# Antibody side chains at a helical face of a DUF3562 protein

This site asks an antibody to cover a mostly helical surface where acidic side chains and polar groups lie among small and hydrophobic residues. The chemical problem is to gain close nonpolar contact while leaving the polar groups either paired or in water. The target is a DUF3562 domain-containing protein from Mycobacteriaceae, possibly just one domain of it, and the binder is an antibody Fv.

Target sequence: MLKIDEGEQIANVQDRLMKRFTDVPAEQVSATVAQAHKHFITSTVRDYVALLVERRAHAELQASLHRRG

Starting Fv: VH: QVQLQQSGAELVKPGASVKISCKASGVTLTLYYINWVKQRPGKGLEWIGQIYPYSGKTNYNGKFKGKATLTADKSSSTAYMQLSSLSSEDSAVYFCARSYEAFPIKSMAYWGQGTSVTVSS VL: DIQMTQTTSSLSASLGDRVTISCRASQDISNNLNWYQQKPDGTVKLLIYYTKLLKSGVPSRFSGSGSGTDYSLTISNLEQEDIATYFCQQAYSNPYTFGGGTKLEIK

Modelled complex:
Amino acid sequence: MLKIDEGEQIANVQDRLMKRFTDVPAEQVSATVAQAHKHFITSTVRDYVALLVERRAHAELQASLHRRG
Amino acid sequence: QVQLQQSGAELVKPGASVKISCKASGVTLTLYYINWVKQRPGKGLEWIGQIYPYSGKTNYNGKFKGKATLTADKSSSTAYMQLSSLSSEDSAVYFCARSYEAFPIKSMAYWGQGTSVTVSS
Amino acid sequence: DIQMTQTTSSLSASLGDRVTISCRASQDISNNLNWYQQKPDGTVKLLIYYTKLLKSGVPSRFSGSGSGTDYSLTISNLEQEDIATYFCQQAYSNPYTFGGGTKLEIK
């Protein structure tokens, strides 16, 4: 098995969040993940980017559900 | 292992249409776009467009609107590209390639083997 | 449309050499730049995405750099398997255009 690159790590984040937020359209989940990833795109240290992206996207998805209620 | 398998070579007449298939395996349908790329002999690569097979949403290079039509059958994980009103300038190798849906960088991580289309009178 | 220029269309080098392939965009693409390798049999694979991120399974002798409009791919310690044509591609805006390619040969 080859090491997972950052792109595949982000795809795994998207997959986990889609499974957790089943009432959110898949395209909205993917857009939220992409927006969270953009926040870290200029970081020189990449070791934890996927973890930070997941944490940020999860929080944003959770907030959007509370607003829509 | 991700694989993209394209349909075989086509020899067609000017004015006809052709439909090329690209079957994806080993990947969750919600996670990727299928892109299409044209390579003419001795020339570079041109991005034609992409489709999100899960929803059918498309995004085209304006140069190929009216020439290429992208569709998908999510039950078979197969994407299609139809080329219409064929002329000699459409003779090329056509690739399908997968990119991640969520990732903001439109990188084509896995490519099919290519489908040769030859338009001859 | 954003034009991508690879001014060197072909390049010859010796085994073990270090080569650098240049790519210029007609406008700032904010590091949205990918590198692809096309082998002589026509097969294509992604090498580097987002300027410098290495695709899994790609040897570490490949590296990418650049910013703004100016980007490069560096191949150190050339091996016979590196005979290929190398394309840059911007992923900043539709249409996602490619450079014209740089054919690398080992002499």

All structures here are models, and every binding effect is a prediction from scoring them, not a measurement. Residues are numbered sequentially along each chain, without an antibody numbering scheme. Each design is built on and compared with the parent, the best design so far, and its replacements are kept only if it becomes the new parent.

## 1. Heavy-chain Leu31→Tyr

Leu31, in CDR-H1, rests against target Gln14 and Asp15. With tyrosine here, the design is expected to be a weaker binder. The model finds no reliable binding position, so the new contacts are unknown. The long, rigid ring may not fit where leucine does.

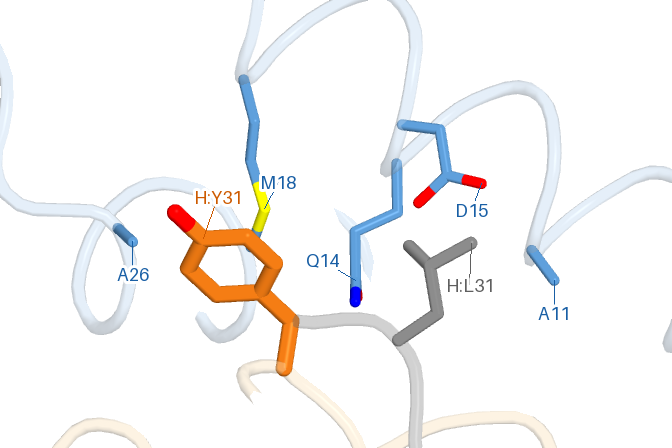
Heavy-chain Leu31→Tyr near target Gln14 and Asp15, with the old side chain in gray, the new one in orange and target residues in blue. Throughout, dashed lines are the polar contacts of just the one model drawn; a bond that most other predictions lack is treated as absent in the text.

## 2. Heavy-chain Tyr110→Trp

Tyr110 of CDR-H3 hydrogen-bonds to target Glu8. Computed binding stays about level with tryptophan. The indole only grazes Glu8, while heavy-chain Ile105 gains contact with target Ile41. Either the lost bond contributes little or small adjustments offset it.

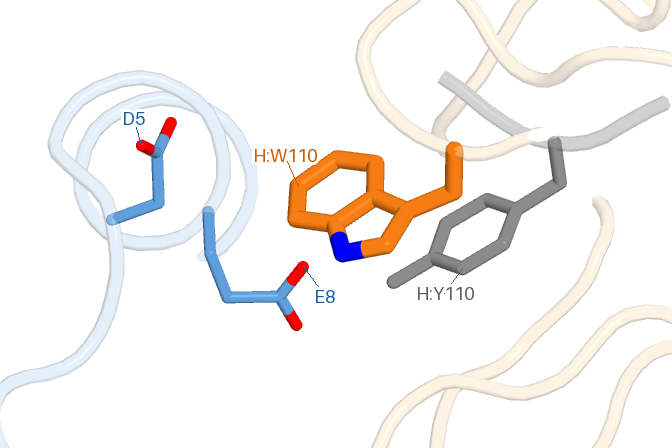
Heavy-chain Tyr110→Trp with target Asp5 and Glu8.

## 3. Heavy-chain Tyr100→Gly

The CDR-H3 residue Tyr100 lies across target Gly7, Glu8 and Ala11. Removing its side chain is expected to hurt badly, and the complex can no longer be modelled with confidence. Glycine and alanine leave a shallow patch on a helix that suits a flat ring. The replacement probably uncovers that patch and may also loosen the loop.

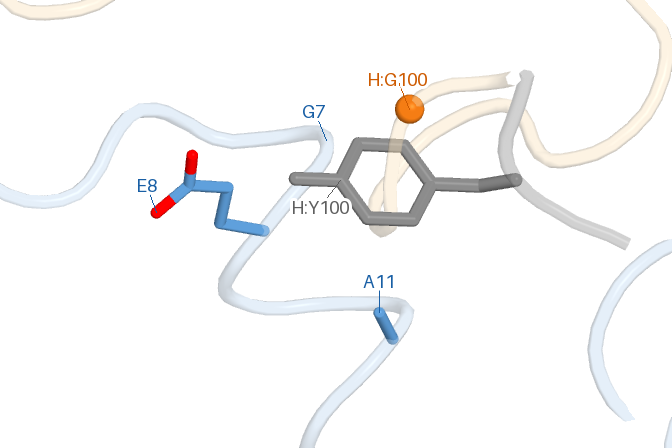
Heavy-chain Tyr100→Gly, laid onto the parent's pose, with target Gly7, Glu8 and Ala11.

## 4. Heavy-chain Phe103→Leu

Further along CDR-H3, Phe103 contacts target Gly7 and His37. Leucine is predicted to be harmless, though no improvement. It touches Ile10 and His37, and heavy-chain Ala102 gains a backbone-to-backbone hydrogen bond with target Ala34. The position seems to accept a sizeable hydrophobic group without requiring a ring.

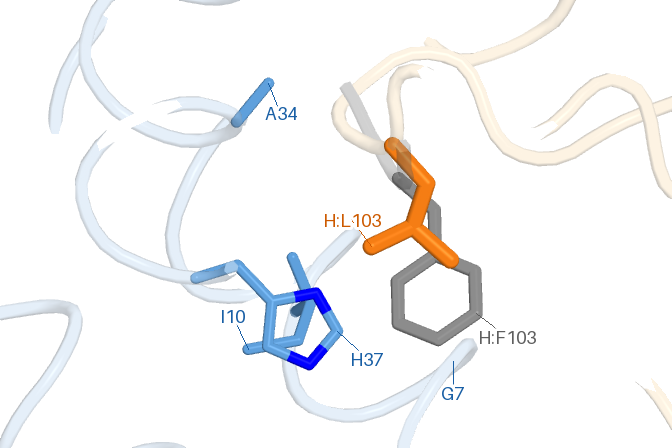
Heavy-chain Phe103→Leu among target Gly7, Ile10, Ala34 and His37.

## 5. Heavy-chain Glu101→Val

Glu101, also in CDR-H3, hydrogen-bonds to target Ser30. With valine, computed binding goes up sharply, and this design becomes the parent.

Val101 only brushes Gln14 and Ser30. Heavy-chain Pro104 gains contact with target Lys38, and light-chain Ser56 gains a hydrogen bond to target Asp5. Bonds from heavy-chain Ser55 to target Glu27 and from the heavy-chain Ala102 backbone to target Gln14 disappear. These exchanges hardly explain so large a gain. A likelier cause is removal of a carboxylate that is costly to dehydrate and sits near the target's acidic Glu27.

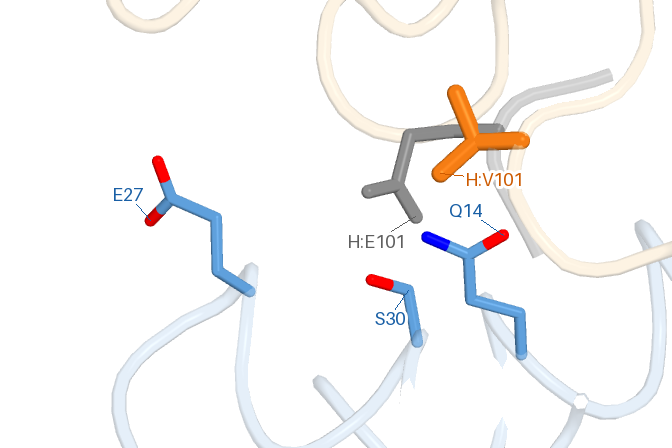
Heavy-chain Glu101→Val with target Gln14, Glu27 and Ser30.

## 6. Heavy-chain Ser99→Thr

Ser99, at the start of CDR-H3, has no lasting contact with the target. The replacement is expected neither to help nor to hurt. Threonine also stays clear of the target, so its extra methyl group presumably fits without disturbing the interface.

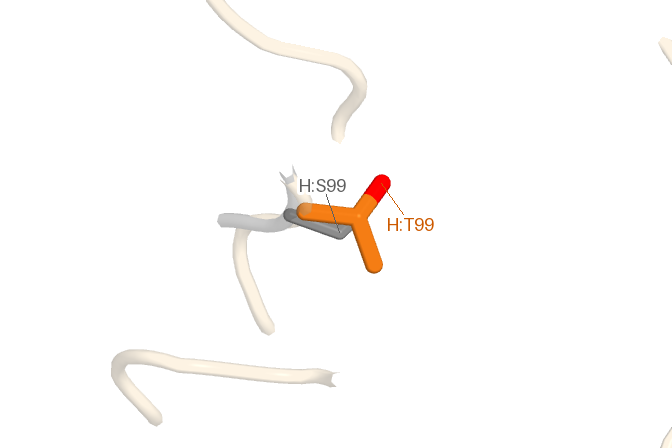
Heavy-chain Ser99→Thr, with no target residue close enough to draw.

## 7. Heavy-chain Ala102→Pro

Ala102 of CDR-H3 nestles among target Gln14, Ser30 and Val33. Proline is predicted to be very harmful. It only skims Gln14 and Ser30, and heavy-chain Leu31 loses contact with target Gln14. The space probably suits little more than a methyl group, and proline's ring may also distort the loop backbone.

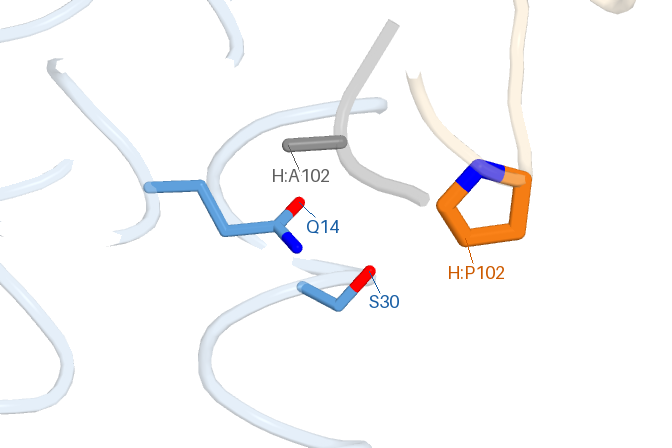
Heavy-chain Ala102→Pro, with the parent laid onto the new pose, beside target Gln14 and Ser30.

## 8. Heavy-chain Tyr52→Gly

In CDR-H2, Tyr52 leans against target Glu27. Computed binding goes down when it becomes glycine, which makes no steady contact. The losses spread to CDR-H1, where Thr30 lets go of target Gln14 and Met18, and Leu31 of Asp15. A new salt bridge from light-chain Lys55 to target Glu8 does not compensate. The ring may therefore help seat the neighboring loop.

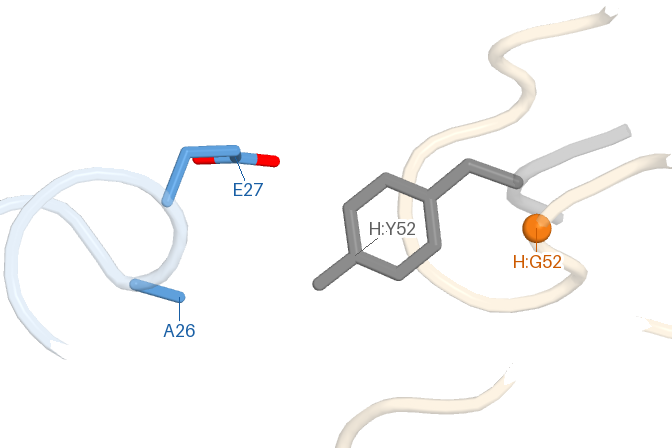
Heavy-chain Tyr52→Gly near target Ala26 and Glu27.

## 9. Heavy-chain Ser55→His

In the current parent, Ser55 of CDR-H2 just reaches target Glu27. The histidine design is expected to be a weaker binder. Yet His55 both contacts and hydrogen-bonds to Glu27, and light-chain Lys55 gains a salt bridge to target Glu8. The contacts do not explain the decline.

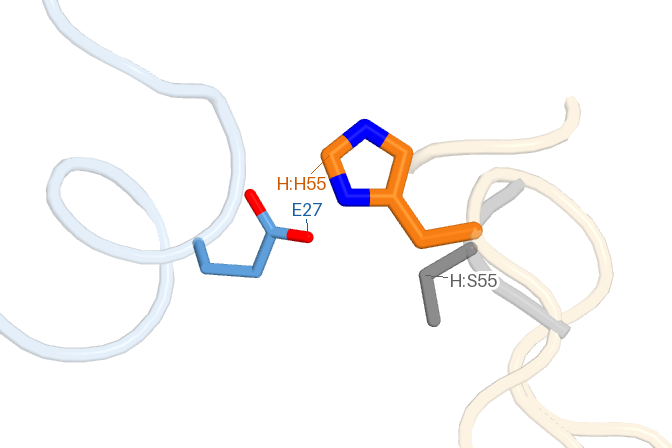
Heavy-chain Ser55→His beside target Glu27.

## 10. Heavy-chain Leu31→Ser / light-chain Leu53→Gly

Heavy-chain Leu31 contacts target Gln14 and Asp15, while light-chain Leu53, in CDR-L2, only grazes target Glu6 and Arg46. Together the replacements are expected to hurt greatly. Ser31 makes faint contact with Ala11 and Gln14, Gly53 has no steady partner, and light-chain Ser56 loses a hydrogen bond to target Asp5. Reduced nonpolar coverage is a plausible cause, but the effect cannot be assigned to either replacement alone.

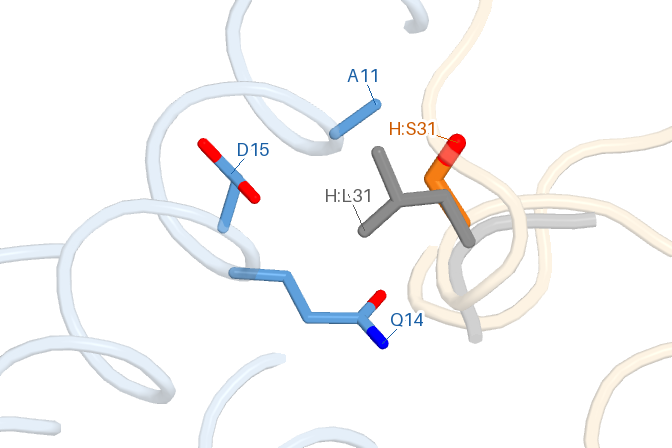
Heavy-chain Leu31→Ser with target Ala11, Gln14 and Asp15.

## 11. Heavy-chain Phe103→Tyr / light-chain Tyr50→Phe

Heavy-chain Phe103 now touches target Glu6, Gly7, Ile10 and His37, and light-chain Tyr50, in CDR-L2, rests on target Ile41. The pair is predicted to be helpful, and both replacements pass into the new parent.

Tyr103 keeps the ring's contacts and adds a hydrogen bond to Glu6, while Phe50 has only slight contact with Ile41. A hydroxyl that reaches a carboxylate without disturbing the ring's fit is an appealing explanation, but neither replacement is tested alone.

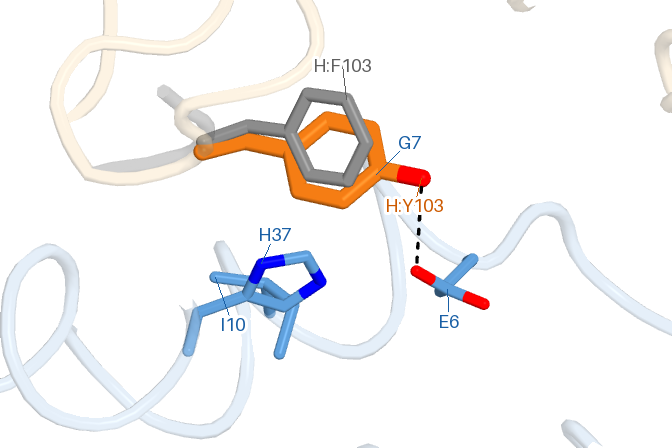
Heavy-chain Phe103→Tyr among target Glu6, Gly7, Ile10 and His37.

## 12. Light-chain Lys55→Glu

Lys55 of CDR-L2 lies against target Asp5 and forms a salt bridge with it. Reversing the charge is expected to hurt. Glu55 brings a carboxylate close to Asp5, so attraction probably gives way to repulsion. Light-chain Tyr49 also loses its bond to the target Glu6 backbone, and new heavy-chain contacts with target Ala11, Ala26 and Glu27 do not make up the difference.

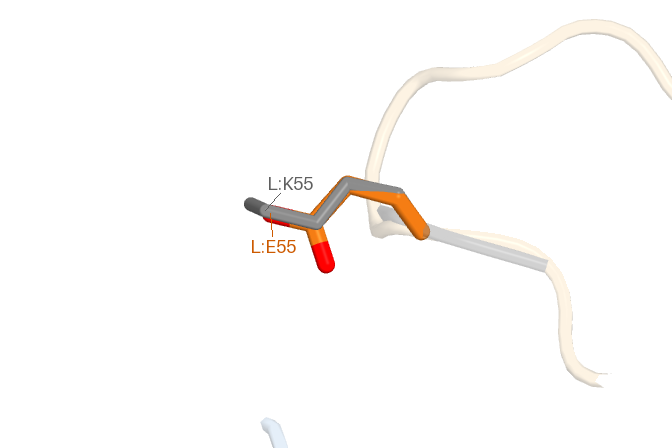
Light-chain Lys55→Glu, with the parent laid onto the new pose and no target residue close enough to draw.

## 13. Heavy-chain Tyr32→Lys / Tyr54→Phe

Tyr32 in CDR-H1 lightly touches target Glu8 and Ala11, and Tyr54 in CDR-H2 sits against target Ala26. Computed binding goes down steeply for the pair. Lys32 forms a salt bridge with Asp15 and Phe54 shifts to Glu27, but heavy-chain Thr30 and Leu31 lose hold of target Gln14, and Thr30 also leaves Met18. Displacement of CDR-H1 may outweigh the new ion pair, though either replacement could be responsible.

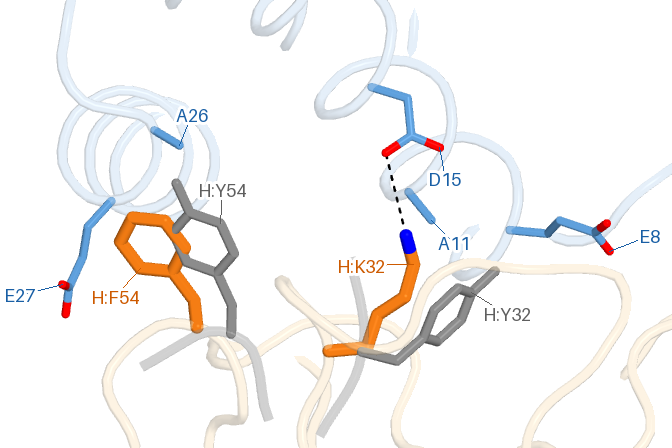
Heavy-chain Tyr32→Lys / Tyr54→Phe with target Glu8, Ala11, Asp15, Ala26 and Glu27.

## 14. Light-chain Tyr49→Met

The framework residue Tyr49 contacts target Asp5 and hydrogen-bonds to the Glu6 backbone. Methionine leaves computed binding essentially unchanged, despite having no steady target contact. Gains elsewhere may balance the loss: heavy-chain Tyr32 bonds to target Glu8, heavy-chain Leu31 reaches Ala11, and light-chain Phe50 settles against Ile41.

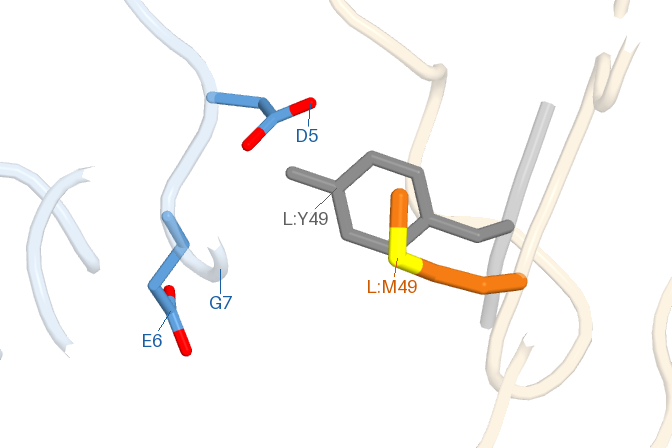
Light-chain Tyr49→Met near target Asp5, Glu6 and Gly7.

## 15. Heavy-chain Ala102→Glu

Ala102 still occupies the CDR-H3 position between target Gln14, Ser30 and Val33. With glutamate, the design is expected to be a much weaker binder. Glu102 contacts Ile10 instead, heavy-chain Tyr103 loses target Glu6, and heavy-chain Thr30 loses its bond to target Gln14. As with proline, the space appears too tight for the new residue, and burying a charge probably adds to the cost.

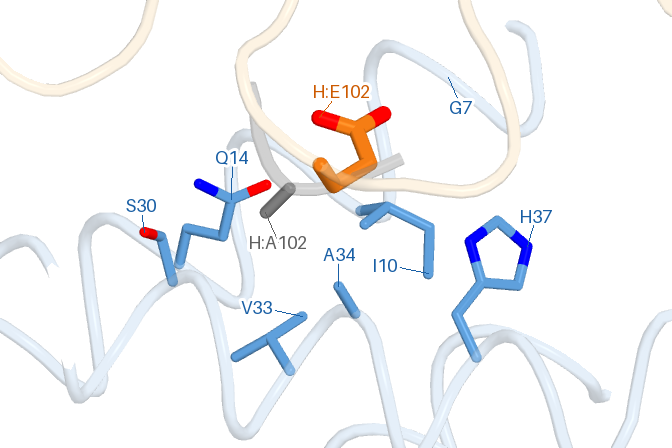
Heavy-chain Ala102→Glu with target Ile10, Gln14, Ser30 and Val33.

## 16. Heavy-chain Ile105→Leu

Ile105 of CDR-H3 lies against target His37 and Ile41. Its isomer leucine is predicted to be very harmful. Leu105 keeps both partners, although heavy-chain Tyr100 loses a hydrogen bond that it makes to target Glu8 in the parent. The contacts explain little of so large a drop; isoleucine's branch next to the backbone may help shape the loop.

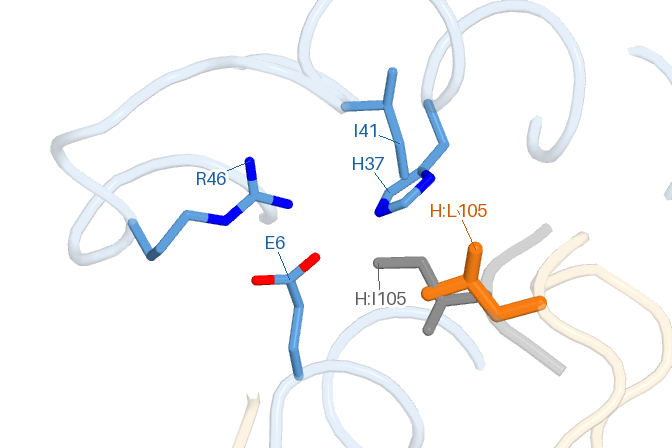
Heavy-chain Ile105→Leu with target Glu6, His37, Ile41 and Arg46.

## The resulting Fv

Design 11 is the best overall, carrying heavy-chain Glu101→Val / Phe103→Tyr and light-chain Tyr50→Phe. Its interface is modelled with confidence, and it is expected to be a much stronger binder than the starting Fv.

Final Fv: VH: QVQLQQSGAELVKPGASVKISCKASGVTLTLYYINWVKQRPGKGLEWIGQIYPYSGKTNYNGKFKGKATLTADKSSSTAYMQLSSLSSEDSAVYFCARSYVAYPIKSMAYWGQGTSVTVSS VL: DIQMTQTTSSLSASLGDRVTISCRASQDISNNLNWYQQKPDGTVKLLIYFTKLLKSGVPSRFSGSGSGTDYSLTISNLEQEDIATYFCQQAYSNPYTFGGGTKLEIK

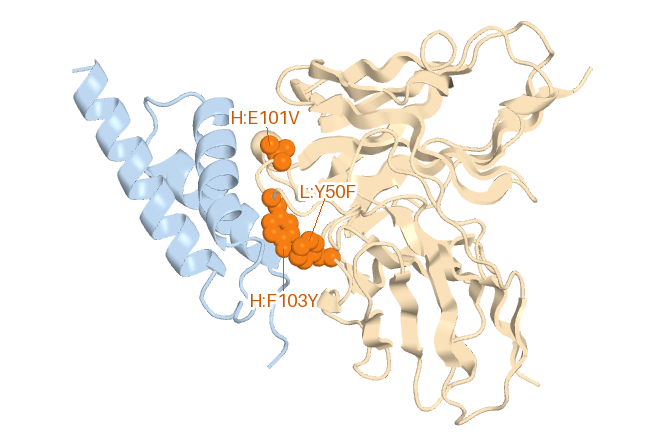
The whole final complex, with the target in pale blue, the binder in pale orange and side chains that differ from the start as orange spheres.

## What this target wants from a binder

The predictions favor a closely fitted, uncharged stretch of CDR-H3. On the heavy chain, that means tyrosine at 100 over target Gly7, Glu8 and Ala11, valine in preference to glutamate at 101, and a small alanine at 102 against target Gln14, Ser30 and Val33. Position 103 takes a sizeable hydrophobic group, with tyrosine able to reach target Glu6. Pro104 and Ile105 cover the region from target His37 to Ile41.

Around this core, the models favor heavy-chain Leu31 beside target Gln14 and Asp15, a ring at heavy-chain 52 against target Glu27, and a positive charge at light-chain 55 facing target Asp5. Heavy-chain 99 and 110 and light-chain 49 tolerate the replacements tried.

The predictions argue against acidic residues at heavy-chain 101 and 102 or light-chain 55, against stripping away contacting rings, and against enlarging heavy-chain Ala102. An added hydrogen bond or salt bridge does not guarantee better computed binding, particularly when CDR-H1 loses its hold on target Gln14.